The target was a LIM zinc-binding domain-containing protein from Enterococcus, and the sequence studied may be only one domain of it. LIM domains fold around bound zinc ions and commonly serve as surfaces for contact with other proteins.

Target sequence: MAEERQCYGGQWKVPITPYNRRLYWPPSWIKCDCGELAKQARERKGDRLYANGRYLCNSCHREYEMVYGRNQFILVNENED

The binder was an antibody Fv, a heavy and a light variable domain. Residues are numbered sequentially along each chain.

Starting binder, heavy and light chains: VH: QVQLVQSGAEVKKPGSSVKVSCKASGGTFSIKAVSWVRQAPGQGLEWMGWIRPKYDYPNYAQKFQGRVIITADESSNTAYMELNSLKSEDTAVYYCAKSGSYRDPDGKGPSVEVMDIWGQGTMVTVSS VL: DIVLTQTPLSLPVSLGDQASISCRSSQSLLDSYGNTYLHWYLQKPGQSPKLLIYKGSNRESGVPDRFSGSGSGTDFTLKISRVEAEDLGVYFCSQGLYSNEYTFGAGTKLELK

This is the structural model for those sequences.
């Protein structure tokens, strides 16, 4: 199932709460299952860069996708055990 | 190695619906996406949509939005594609295909998902 | 919508010939991370498509080294250095740049003269 995850924004990786969401949404980072932060990926579409709702942990290589319209994420790739 | 086995050929009348199944054997779909792709006789390939069976999270091609329903049953390792309001133009072989994730060893970006394992195809014939 | 244009649509060959198939995209298929979202499939007569080349130039496991993919951005080429009988069929390029839009080229039929 899609799960809520701790989200972070801004240059200081500020934890996002309901009270500061307007300042920091969408998250630049989310908490990965490995304990590190997964960074928001951007993809080029023509001449522009877009945030695509995908998050990548450079430590363990897990990848997540934000569920549209929710503060929830699904695991879409992970290393083999 | 995972293999995808699809349900058998179907003959349908215009206006009816068809539901094709795609079962994983030798493994599971896990967190990977399963696409549906069709091919009319003598024609090219046309992507219809995908689902991640673990999350029951479908995505549809714009052309098929409103006519196609893609579902999955994780407990049986089976994905389904239902196409409604059939017309003769829907006569085609329907394939399911599982995506794998491909990444360069030193790459820093997200993996690229590629349809790498295909089912045998299901012929659906729509005739009056 | 991203359009893939394959040329030629039919490629008559003799066994042992070198073959070259082109795929042109209406938009760049290269992302800012250096990923290429162009892939090649072979569909042999009566069979499902089979992945040959992923991410522009990488051969899938089990694909002979006589197949090579090249190109970048919008122009891509699949080459077969010496055509064998089992290489006959229809070749498709495919793109998946956006997760809600996957498209295929119209196909190139590789057939004997």
């Amino acid at each position: 199932m899609a799960e809520e995850r701790q989200c972070y924004g801004g240059q200081w990786k500020v934890p996002i709460t309901p009270y500061n969401r307007r300042l920091y949404w969408p998250p630049s980072w989310i908490k990965c299952d490995c304990g590190e932060l997964a960074k928001q990926a951007r993809e080029r579409k023509g001449d522009r860069l877009y945030a695509n709702g995908r998050y990548l942990c450079n430590s363990c290589h897990r990848e997540y996708e934000m569920v549209y319209g929710r503060n929830q994420f699904i695991l879409v790739n992970e290393n083999e055990d | 190695q995972v293999q995808l086995v699809q349900s058998g050929a179907e003959v349908k009348k215009p206006g009816s619906s068809v539901k094709v199944s795609c079962k994983a054997s030798g493994g599971t779909f896990s967190i990977k996406a399963v696409s549906w792709v069709r091919q009319a006789p003598g024609q090219g390939l046309e992507w219809m949509g995908w689902i991640r069976p673990k999350y029951d999270y479908p995505n549809y091609a714009q052309k098929f939005q409103g006519r196609v329903i893609i579902t999955a049953d994780e407990s049986s390792n089976t994905a389904y594609m239902e196409l409604n309001s059939l017309k003769s133009e829907d006569t085609a072989v329907y394939y399911c295909a599982k995506s794998g994730s491909y990444r360069d060893p030193d790459g820093k970006g997200p993996s690229v998902e590629v349809m790498d394992i295909w089912g045998q195809g299901t012929m659906v014939t729509v005739s009056s | 919508d991203i359009v893939l244009t394959q040329t030629p649509l039919s490629l008559p060959v003799s066994l042992g010939d070198q073959a070259s198939i082109s795929c042109r995209s209406s938009q760049s298929l290269l992302d800012s991370y250096g990923n290429t979202y162009l892939h090649w499939y072979l569909q042999k007569p009566g069979q499902s498509p089979k992945l040959l080349i992923y991410k522009g130039s990488n051969r899938e496991s089990g694909v002979p080294d006589r197949f090579s993919g090249s190109g970048s951005g919008t122009d891509f080429t699949l080459k077969i250095s010496r055509v064998e009988a089992e290489d006959l069929g229809v070749y498709f390029c495919s793109q998946g740049l956006y997760s809600n839009e996957y498209t295929f080229g119209a196909g190139t039929k590789l057939e004997l003269k």

The site on the target lay mostly on strands, with a few loop residues at its edges. Part of it was strongly charged: Arg42, Arg44, Lys45, Arg48 and Arg54 were interspersed with Glu43, Glu63 and Glu65. Ile74, Leu75 and Val76 formed a greasier strip that ended at the polar Asn77. In the starting model the heavy chain covered this strip and reached Glu63 and Arg54 through its third loop, while the light chain lay over Ala41 to Lys45. Both the structures and the effects on binding described here were computed, and none has been tested at the bench.

The first mutant combined heavy D56S, heavy G107M and light Y33F. Heavy Asp56 and Gly107 had no steady contact with the target, whereas light Tyr33 packed on Ala41 and Arg42 and hydrogen-bonded to the backbone of Arg42. With D56S/G107M/Y33F, the binder was predicted to hold the target more firmly than the starting design, and it became the incumbent. Heavy Met107 now packed on His61 and light Phe33 on Ala41, Arg42 and Glu43, but Ser56 still touched nothing. The new nonpolar contact from Met107 may have helped, although the three mutations were not separated.

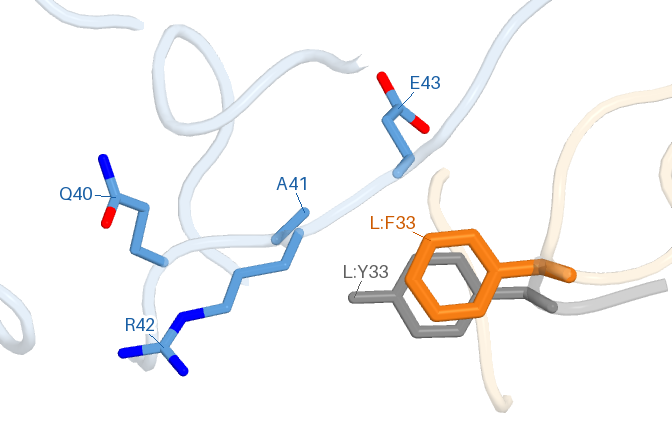
Light Y33F beside target residues Gln40, Ala41, Arg42 and Glu43, with the old side chain in gray, the new one in orange and the target's residues in blue. The close-ups each come from a single predicted structure, whose polar contacts are dashed; the text follows the consensus of the predictions, so the two can differ.

The next mutant carried heavy K32H, heavy R52N and light S32F. Heavy Lys32 hydrogen-bonded to Asn77; heavy Arg52 packed on Val76 despite lying near the like-charged Arg54. Light Ser32 packed on Arg44 and bonded to its backbone through both its own backbone and its side chain. Incorporating K32H/R52N/S32F was predicted to reduce affinity by a wide margin, and the incumbent stood. The model gave no dependable placement, so there were no new contacts to read. One possible reason is that Phe32 cannot make the side-chain hydrogen bond that serine made.

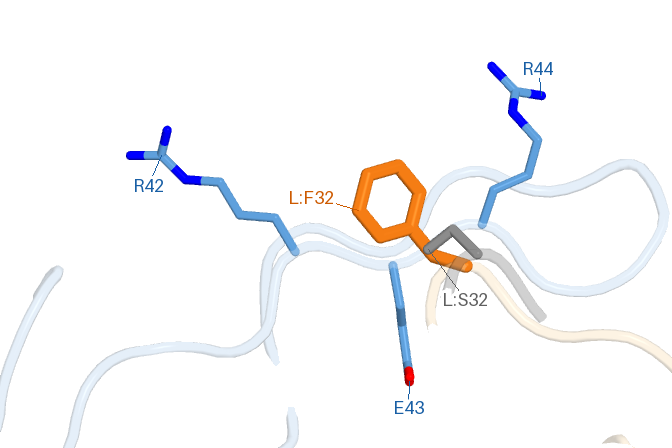
Light S32F, laid onto the earlier design's pose, near target residues Arg42, Glu43 and Arg44.

Heavy R52Y, light F33R and light Y98E were then tried together. Heavy Arg52 still packed on Val76 and light Phe33 on Ala41, Arg42 and Glu43, while light Tyr98 packed on Lys45 and Arg48 and hydrogen-bonded to the backbone of Lys45. Predicted affinity for the R52Y/F33R/Y98E mutant went down steeply, and the incumbent was kept. Again no trustworthy arrangement emerged. The loss of two aromatic side chains from the light chain at once may have contributed, but the share of each mutation is unknown.

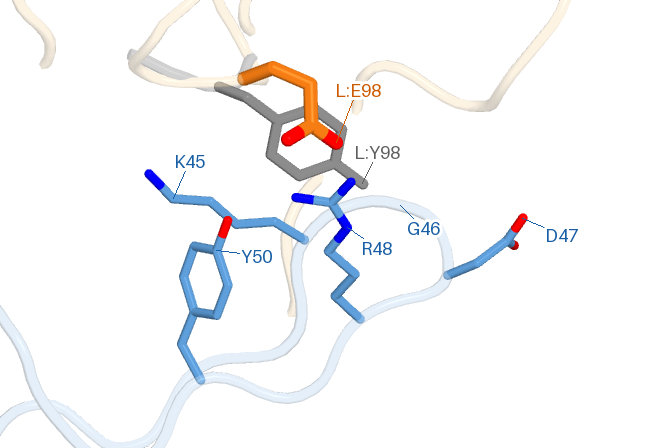
Light Y98E, laid onto the earlier design's pose, near target residues Lys45, Gly46, Asp47, Arg48 and Tyr50.

Heavy S101N was made alone. Ser101, in the third heavy loop, hydrogen-bonded to Asn77 and packed on it. The effect of S101N on affinity: none expected, to within the resolution of the prediction, and the incumbent was retained without it. Asn101 kept the packing on Asn77 but not the hydrogen bond, and heavy Ser111 lost its own bond to Asn77. Heavy Pro110 gained contact with Tyr50, while light Phe33 and Leu97 gave up their packing on Glu43 and Lys45. Another small polar residue was apparently an acceptable substitute here.

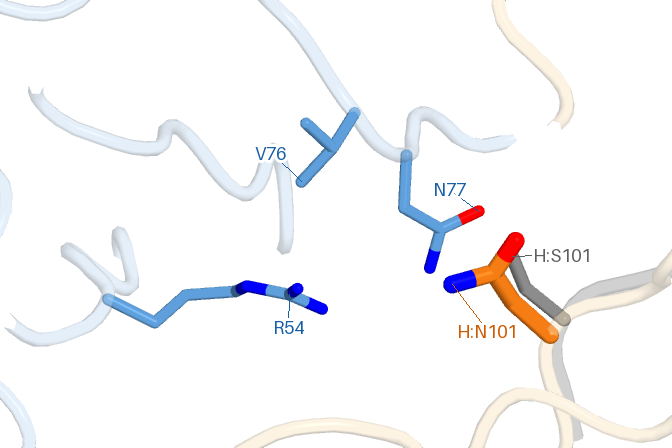
Heavy S101N near target residues Arg54, Val76 and Asn77.

A further mutant joined heavy R52Q, heavy P110Q and light L30H. Arg52 held the same place against Val76, Pro110 packed on Ala41, Arg54 and Leu56, and light Leu30 made only marginal contact with Arg44, Lys45 and Gly46. The R52Q/P110Q/L30H mutant was predicted to bind the target far worse, so the incumbent was unchanged. No reliable pose was obtained. Replacing the nonpolar Pro110 with a polar glutamine beside Ala41 and Leu56 is a plausible part of the cause, though not an isolated one.

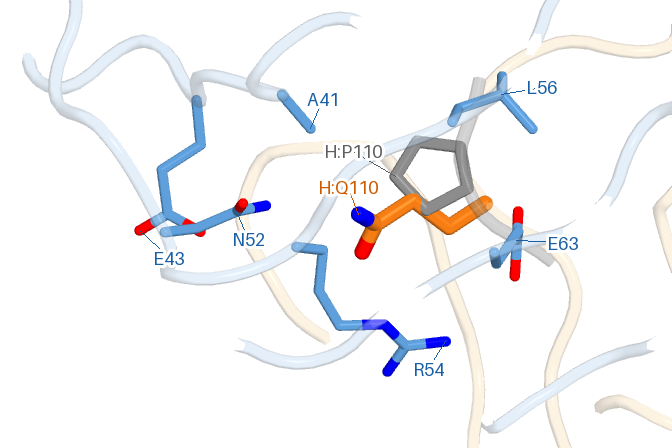
Heavy P110Q near target residues Ala41, Glu43, Asn52, Arg54, Leu56 and Glu63.

Heavy S101N returned, now paired with light F33Y, which restored the starting residue at light 33. In the incumbent, Ser101 bonded to and packed on Asn77, and Phe33 packed on Ala41, Arg42 and Glu43. S101N/F33Y in the binder was expected to raise affinity for the target, and this mutant became the new incumbent. Tyr33 packed on Ala41 and Arg42 and regained a hydrogen bond to the backbone of Arg42; Asn101 packed on Asn77, and the bond from heavy Ser111 to Asn77 was lost. Since S101N alone had been neutral, the gain probably depended on the tyrosine, whose hydroxyl allows that bond.

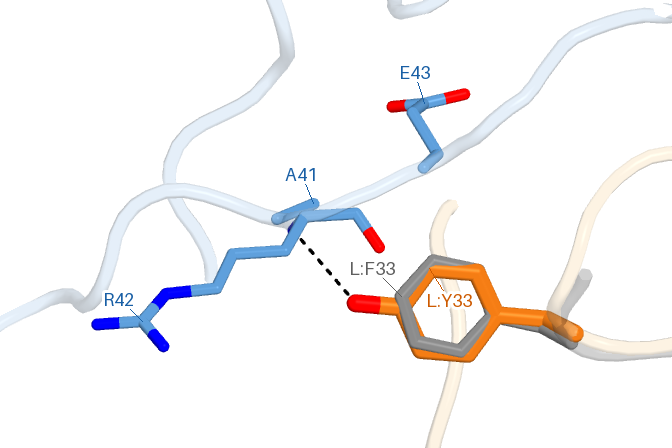
Light F33Y near target residues Ala41, Arg42 and Glu43.

Heavy N101V tested the same loop position again, where Asn101 packed on Asn77. With N101V, the binder was predicted to hold the target much less firmly, and asparagine stayed. Val101 still packed on Asn77, and heavy Tyr55 even gained contact with Ala2, but heavy Lys32 lost its hydrogen bond to Asn77 and heavy Glu113 came close to the like-charged Glu65. A nonpolar side chain seemed poorly matched to the polar Asn77, whereas serine and asparagine had scarcely differed.

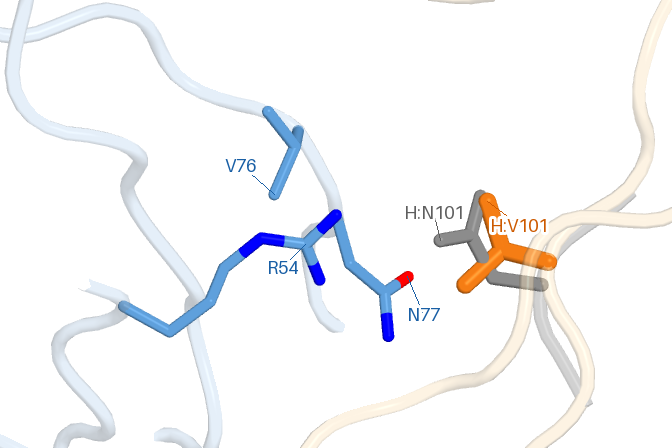
Heavy N101V near target residues Arg54, Val76 and Asn77.

Heavy Y55L was combined with light L30R. Tyr55 packed on Met1 and Ile74 and hydrogen-bonded to the backbone of Leu75; light Leu30 only grazed Arg44 and Lys45. Incorporating Y55L/L30R was predicted to reduce affinity, and the incumbent was kept. Leu55 retained only the packing on Ile74, and Arg30 made no more than slight contact with Tyr50. Light Tyr98 gained Tyr50, but heavy Arg103 lost its hydrogen bond to the backbone of His61 and its salt bridge with Glu63. Leucine is greasy enough for Ile74 but cannot replace tyrosine's hydrogen bond, which may explain part of the loss.

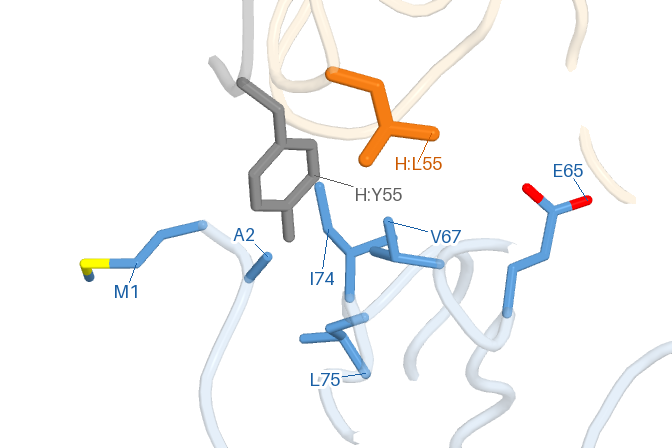
Heavy Y55L near target residues Met1, Ala2, Glu65, Val67, Ile74 and Leu75.

Heavy Y55S was then made with heavy E113Q. Tyr55 had the contacts just described, and Glu113 formed a salt bridge with Arg54. Predicted affinity for the Y55S/E113Q mutant went down sharply, leaving the incumbent in place. The whole pose shifted: Ser55 merely skimmed Val67 and Ile74, Gln113 had only faint contact with Arg54 and Glu65, and heavy Ile31 left Leu75, Val76 and Asn77. New contacts from heavy Arg52 to Glu65, Lys54 to Ile74 and Asn101 to the backbone of Val76 did not compensate. Serine offered little nonpolar surface, and the neutral glutamine could not form a salt bridge; either could have mattered.

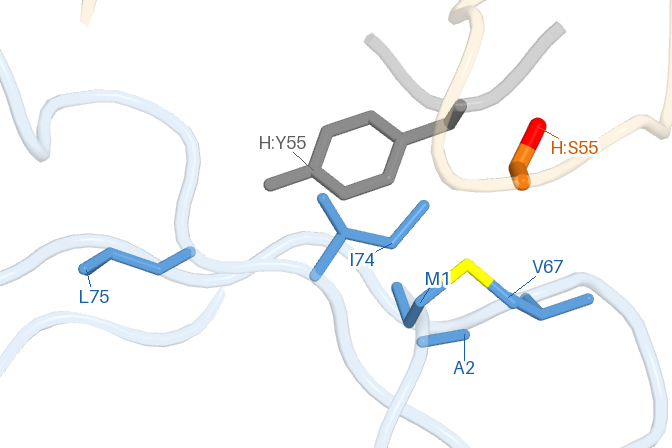
Heavy Y55S near target residues Met1, Ala2, Val67, Ile74 and Leu75.

Light D31T was a single mutation in the first light loop, where Asp31 sat close to the like-charged Glu43. The effect of D31T on affinity was predicted to be beneficial, and the mutant became the incumbent. Thr31 hydrogen-bonded to Glu43 and packed on Glu43 and Lys45, and light Asn35 and Tyr37 also gained hydrogen bonds to Glu43. Light Ser32 lost a bond to the backbone of Arg42, and heavy Glu113 again came near Glu65. Removing the repulsion between two negative charges is the likeliest reason for the gain.

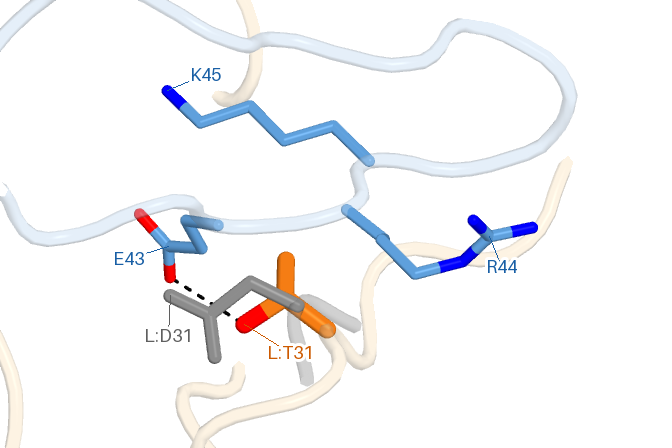
Light D31T near target residues Glu43, Arg44 and Lys45.

Heavy P110V, light S32G and light Y37E followed as a set. Pro110 packed on Ala41 and Leu56, Ser32 held the backbone of Arg44 and packed on that residue, and Tyr37 packed on and hydrogen-bonded to Glu43. The P110V/S32G/Y37E mutant was predicted to bind the target far worse, and the incumbent survived. Val110 packed on Arg54 instead, Gly32 kept only the backbone-to-backbone bond, and Glu37 had no steady contact. Light Thr31 also lost its hold on Glu43. A second negative charge near Glu43 was probably unfavorable, but the other two mutations may have contributed.

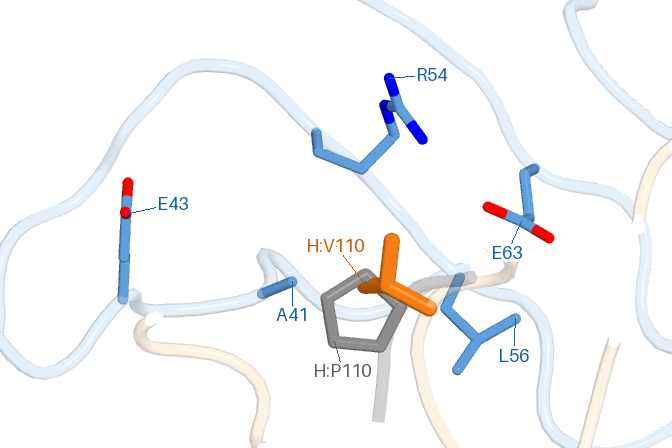
Heavy P110V near target residues Ala41, Glu43, Arg54, Leu56 and Glu63.

Light L97F changed a residue of the third light loop that packed on Lys45 and hydrogen-bonded to it through its own backbone. L97F in the binder was expected to lower affinity for the target, and leucine was retained. Phe97 packed on Glu43, Lys45 and Tyr50, yet neighboring light Tyr98 lost both its packing on Lys45 and its bond to that residue's backbone, gaining only Arg54. The larger ring may have displaced Tyr98, so that added contact at one position cost more at the next.

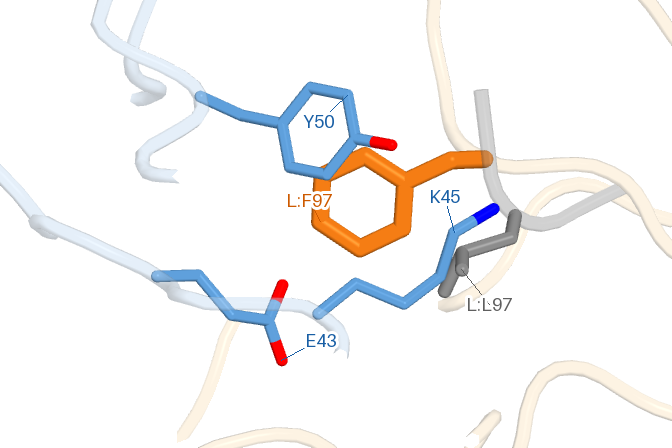
Light L97F near target residues Glu43, Lys45 and Tyr50.

Heavy Y55K, heavy G109A and heavy S111G were introduced together. Tyr55 packed on Met1, Ile74 and Leu75 and bonded to the backbone of Leu75; Gly109 lay at the edge of Leu56; Ser111 hydrogen-bonded to Glu63 through both backbone and side chain. With Y55K/G109A/S111G, the binder was predicted to hold the target far less firmly, and the incumbent remained. No convincing pose was found. A charged lysine would suit the nonpolar Met1, Ile74 and Leu75 poorly, and glycine lacks serine's hydroxyl, but the effects could not be separated.

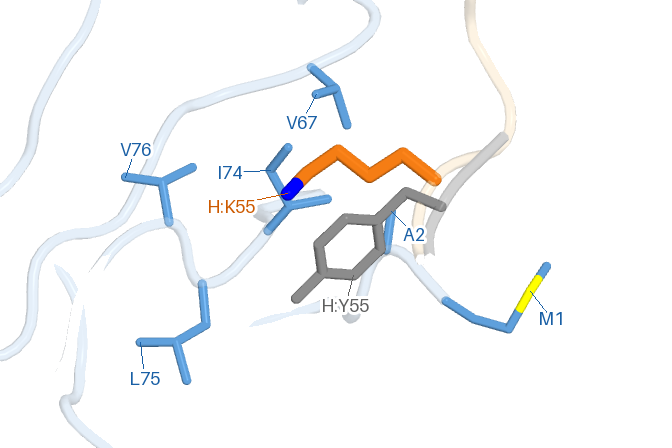
Heavy Y55K, laid onto the earlier design's pose, near target residues Met1, Ala2, Val67, Ile74, Leu75 and Val76.

Light G96N altered a third-loop residue that had no steady contact with the target. Incorporating G96N was not predicted to alter affinity appreciably, and the incumbent kept its glycine. Asn96 made no steady contact either, which fits the neutral result.

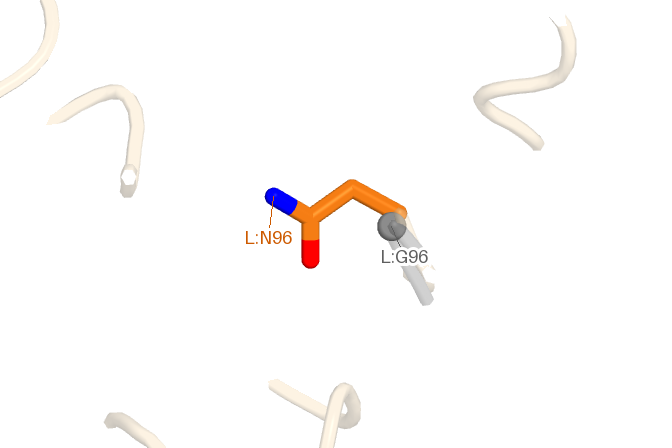
Light G96N, with no target residue close enough to be drawn.

Light S28I was paired with light Y98F. Ser28 touched nothing steadily; Tyr98 packed on Lys45, Arg48 and Tyr50 and hydrogen-bonded to the backbone of Lys45. Predicted affinity for the S28I/Y98F mutant went down, and the incumbent was not replaced. Ile28 remained without contact, while Phe98 moved onto Glu43, Asn52 and Arg54. Light Thr31 lost its bond to Glu43, although heavy Tyr57 and Arg103 gained packing on Ile74 and His61. Phenylalanine keeps the ring but lacks the hydroxyl needed for the bond to Lys45, a likely factor in the loss.

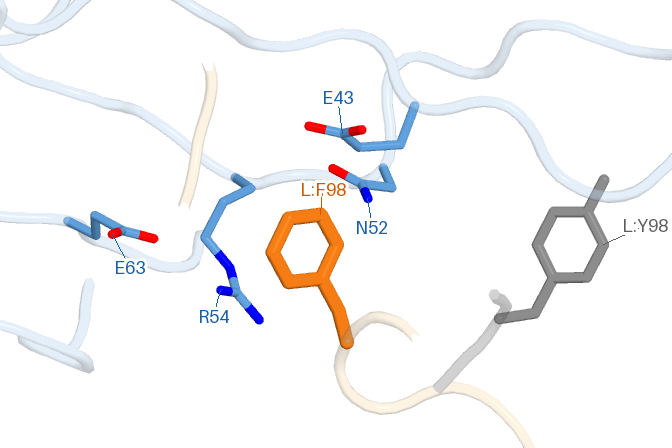
Light Y98F, with the old binder laid onto the new pose, near target residues Glu43, Asn52, Arg54 and Glu63.

The best design overall was therefore the D31T mutant, which differed from the start by heavy D56S, G107M and S101N and light D31T. It was predicted to bind far better than the starting design, with moderate confidence in its modeled interface.

Final binder, heavy and light chains: VH: QVQLVQSGAEVKKPGSSVKVSCKASGGTFSIKAVSWVRQAPGQGLEWMGWIRPKYSYPNYAQKFQGRVIITADESSNTAYMELNSLKSEDTAVYYCAKSGNYRDPDMKGPSVEVMDIWGQGTMVTVSS VL: DIVLTQTPLSLPVSLGDQASISCRSSQSLLTSYGNTYLHWYLQKPGQSPKLLIYKGSNRESGVPDRFSGSGSGTDFTLKISRVEAEDLGVYFCSQGLYSNEYTFGAGTKLELK

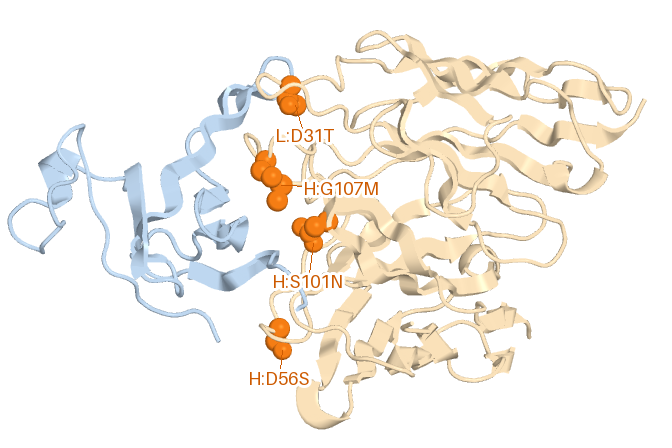
The whole final complex, with the target in pale blue, the binder in pale orange and the side chains that differ from the start as orange spheres.

Taken together, the predictions favored a binder that matched each part of this site in kind. Against Met1, Ile74 and Leu75, heavy position 55 called for tyrosine, which combined an aromatic surface with a hydrogen bond; leucine, serine and lysine all accompanied losses, though never alone. Heavy 101, facing Asn77, accepted serine or asparagine but not valine. Near Glu43, light 31 favored an uncharged, polar threonine over aspartate, and a glutamate at light 37 appeared in a much weaker mutant. Light 98 was best left as tyrosine over Lys45, with leucine beside it at 97, since a larger ring there disturbed its neighbor.

Other lessons were less certain. Tyrosine at light 33 seemed preferable to phenylalanine, but its bond to the backbone of Arg42 was absent from the final model. Heavy Arg52 and Pro110 and light Ser32 were replaced only within groups that failed, so keeping them was prudent rather than proven. The same held for heavy Glu113, which paired with Arg54, and Ser111, which bonded to Glu63. Heavy Met107 added packing on His61 but was never tested apart from its partners. The predictions advised against placing negative charge beside Glu43, a purely nonpolar side chain against Asn77, or small or charged residues over the greasy strip.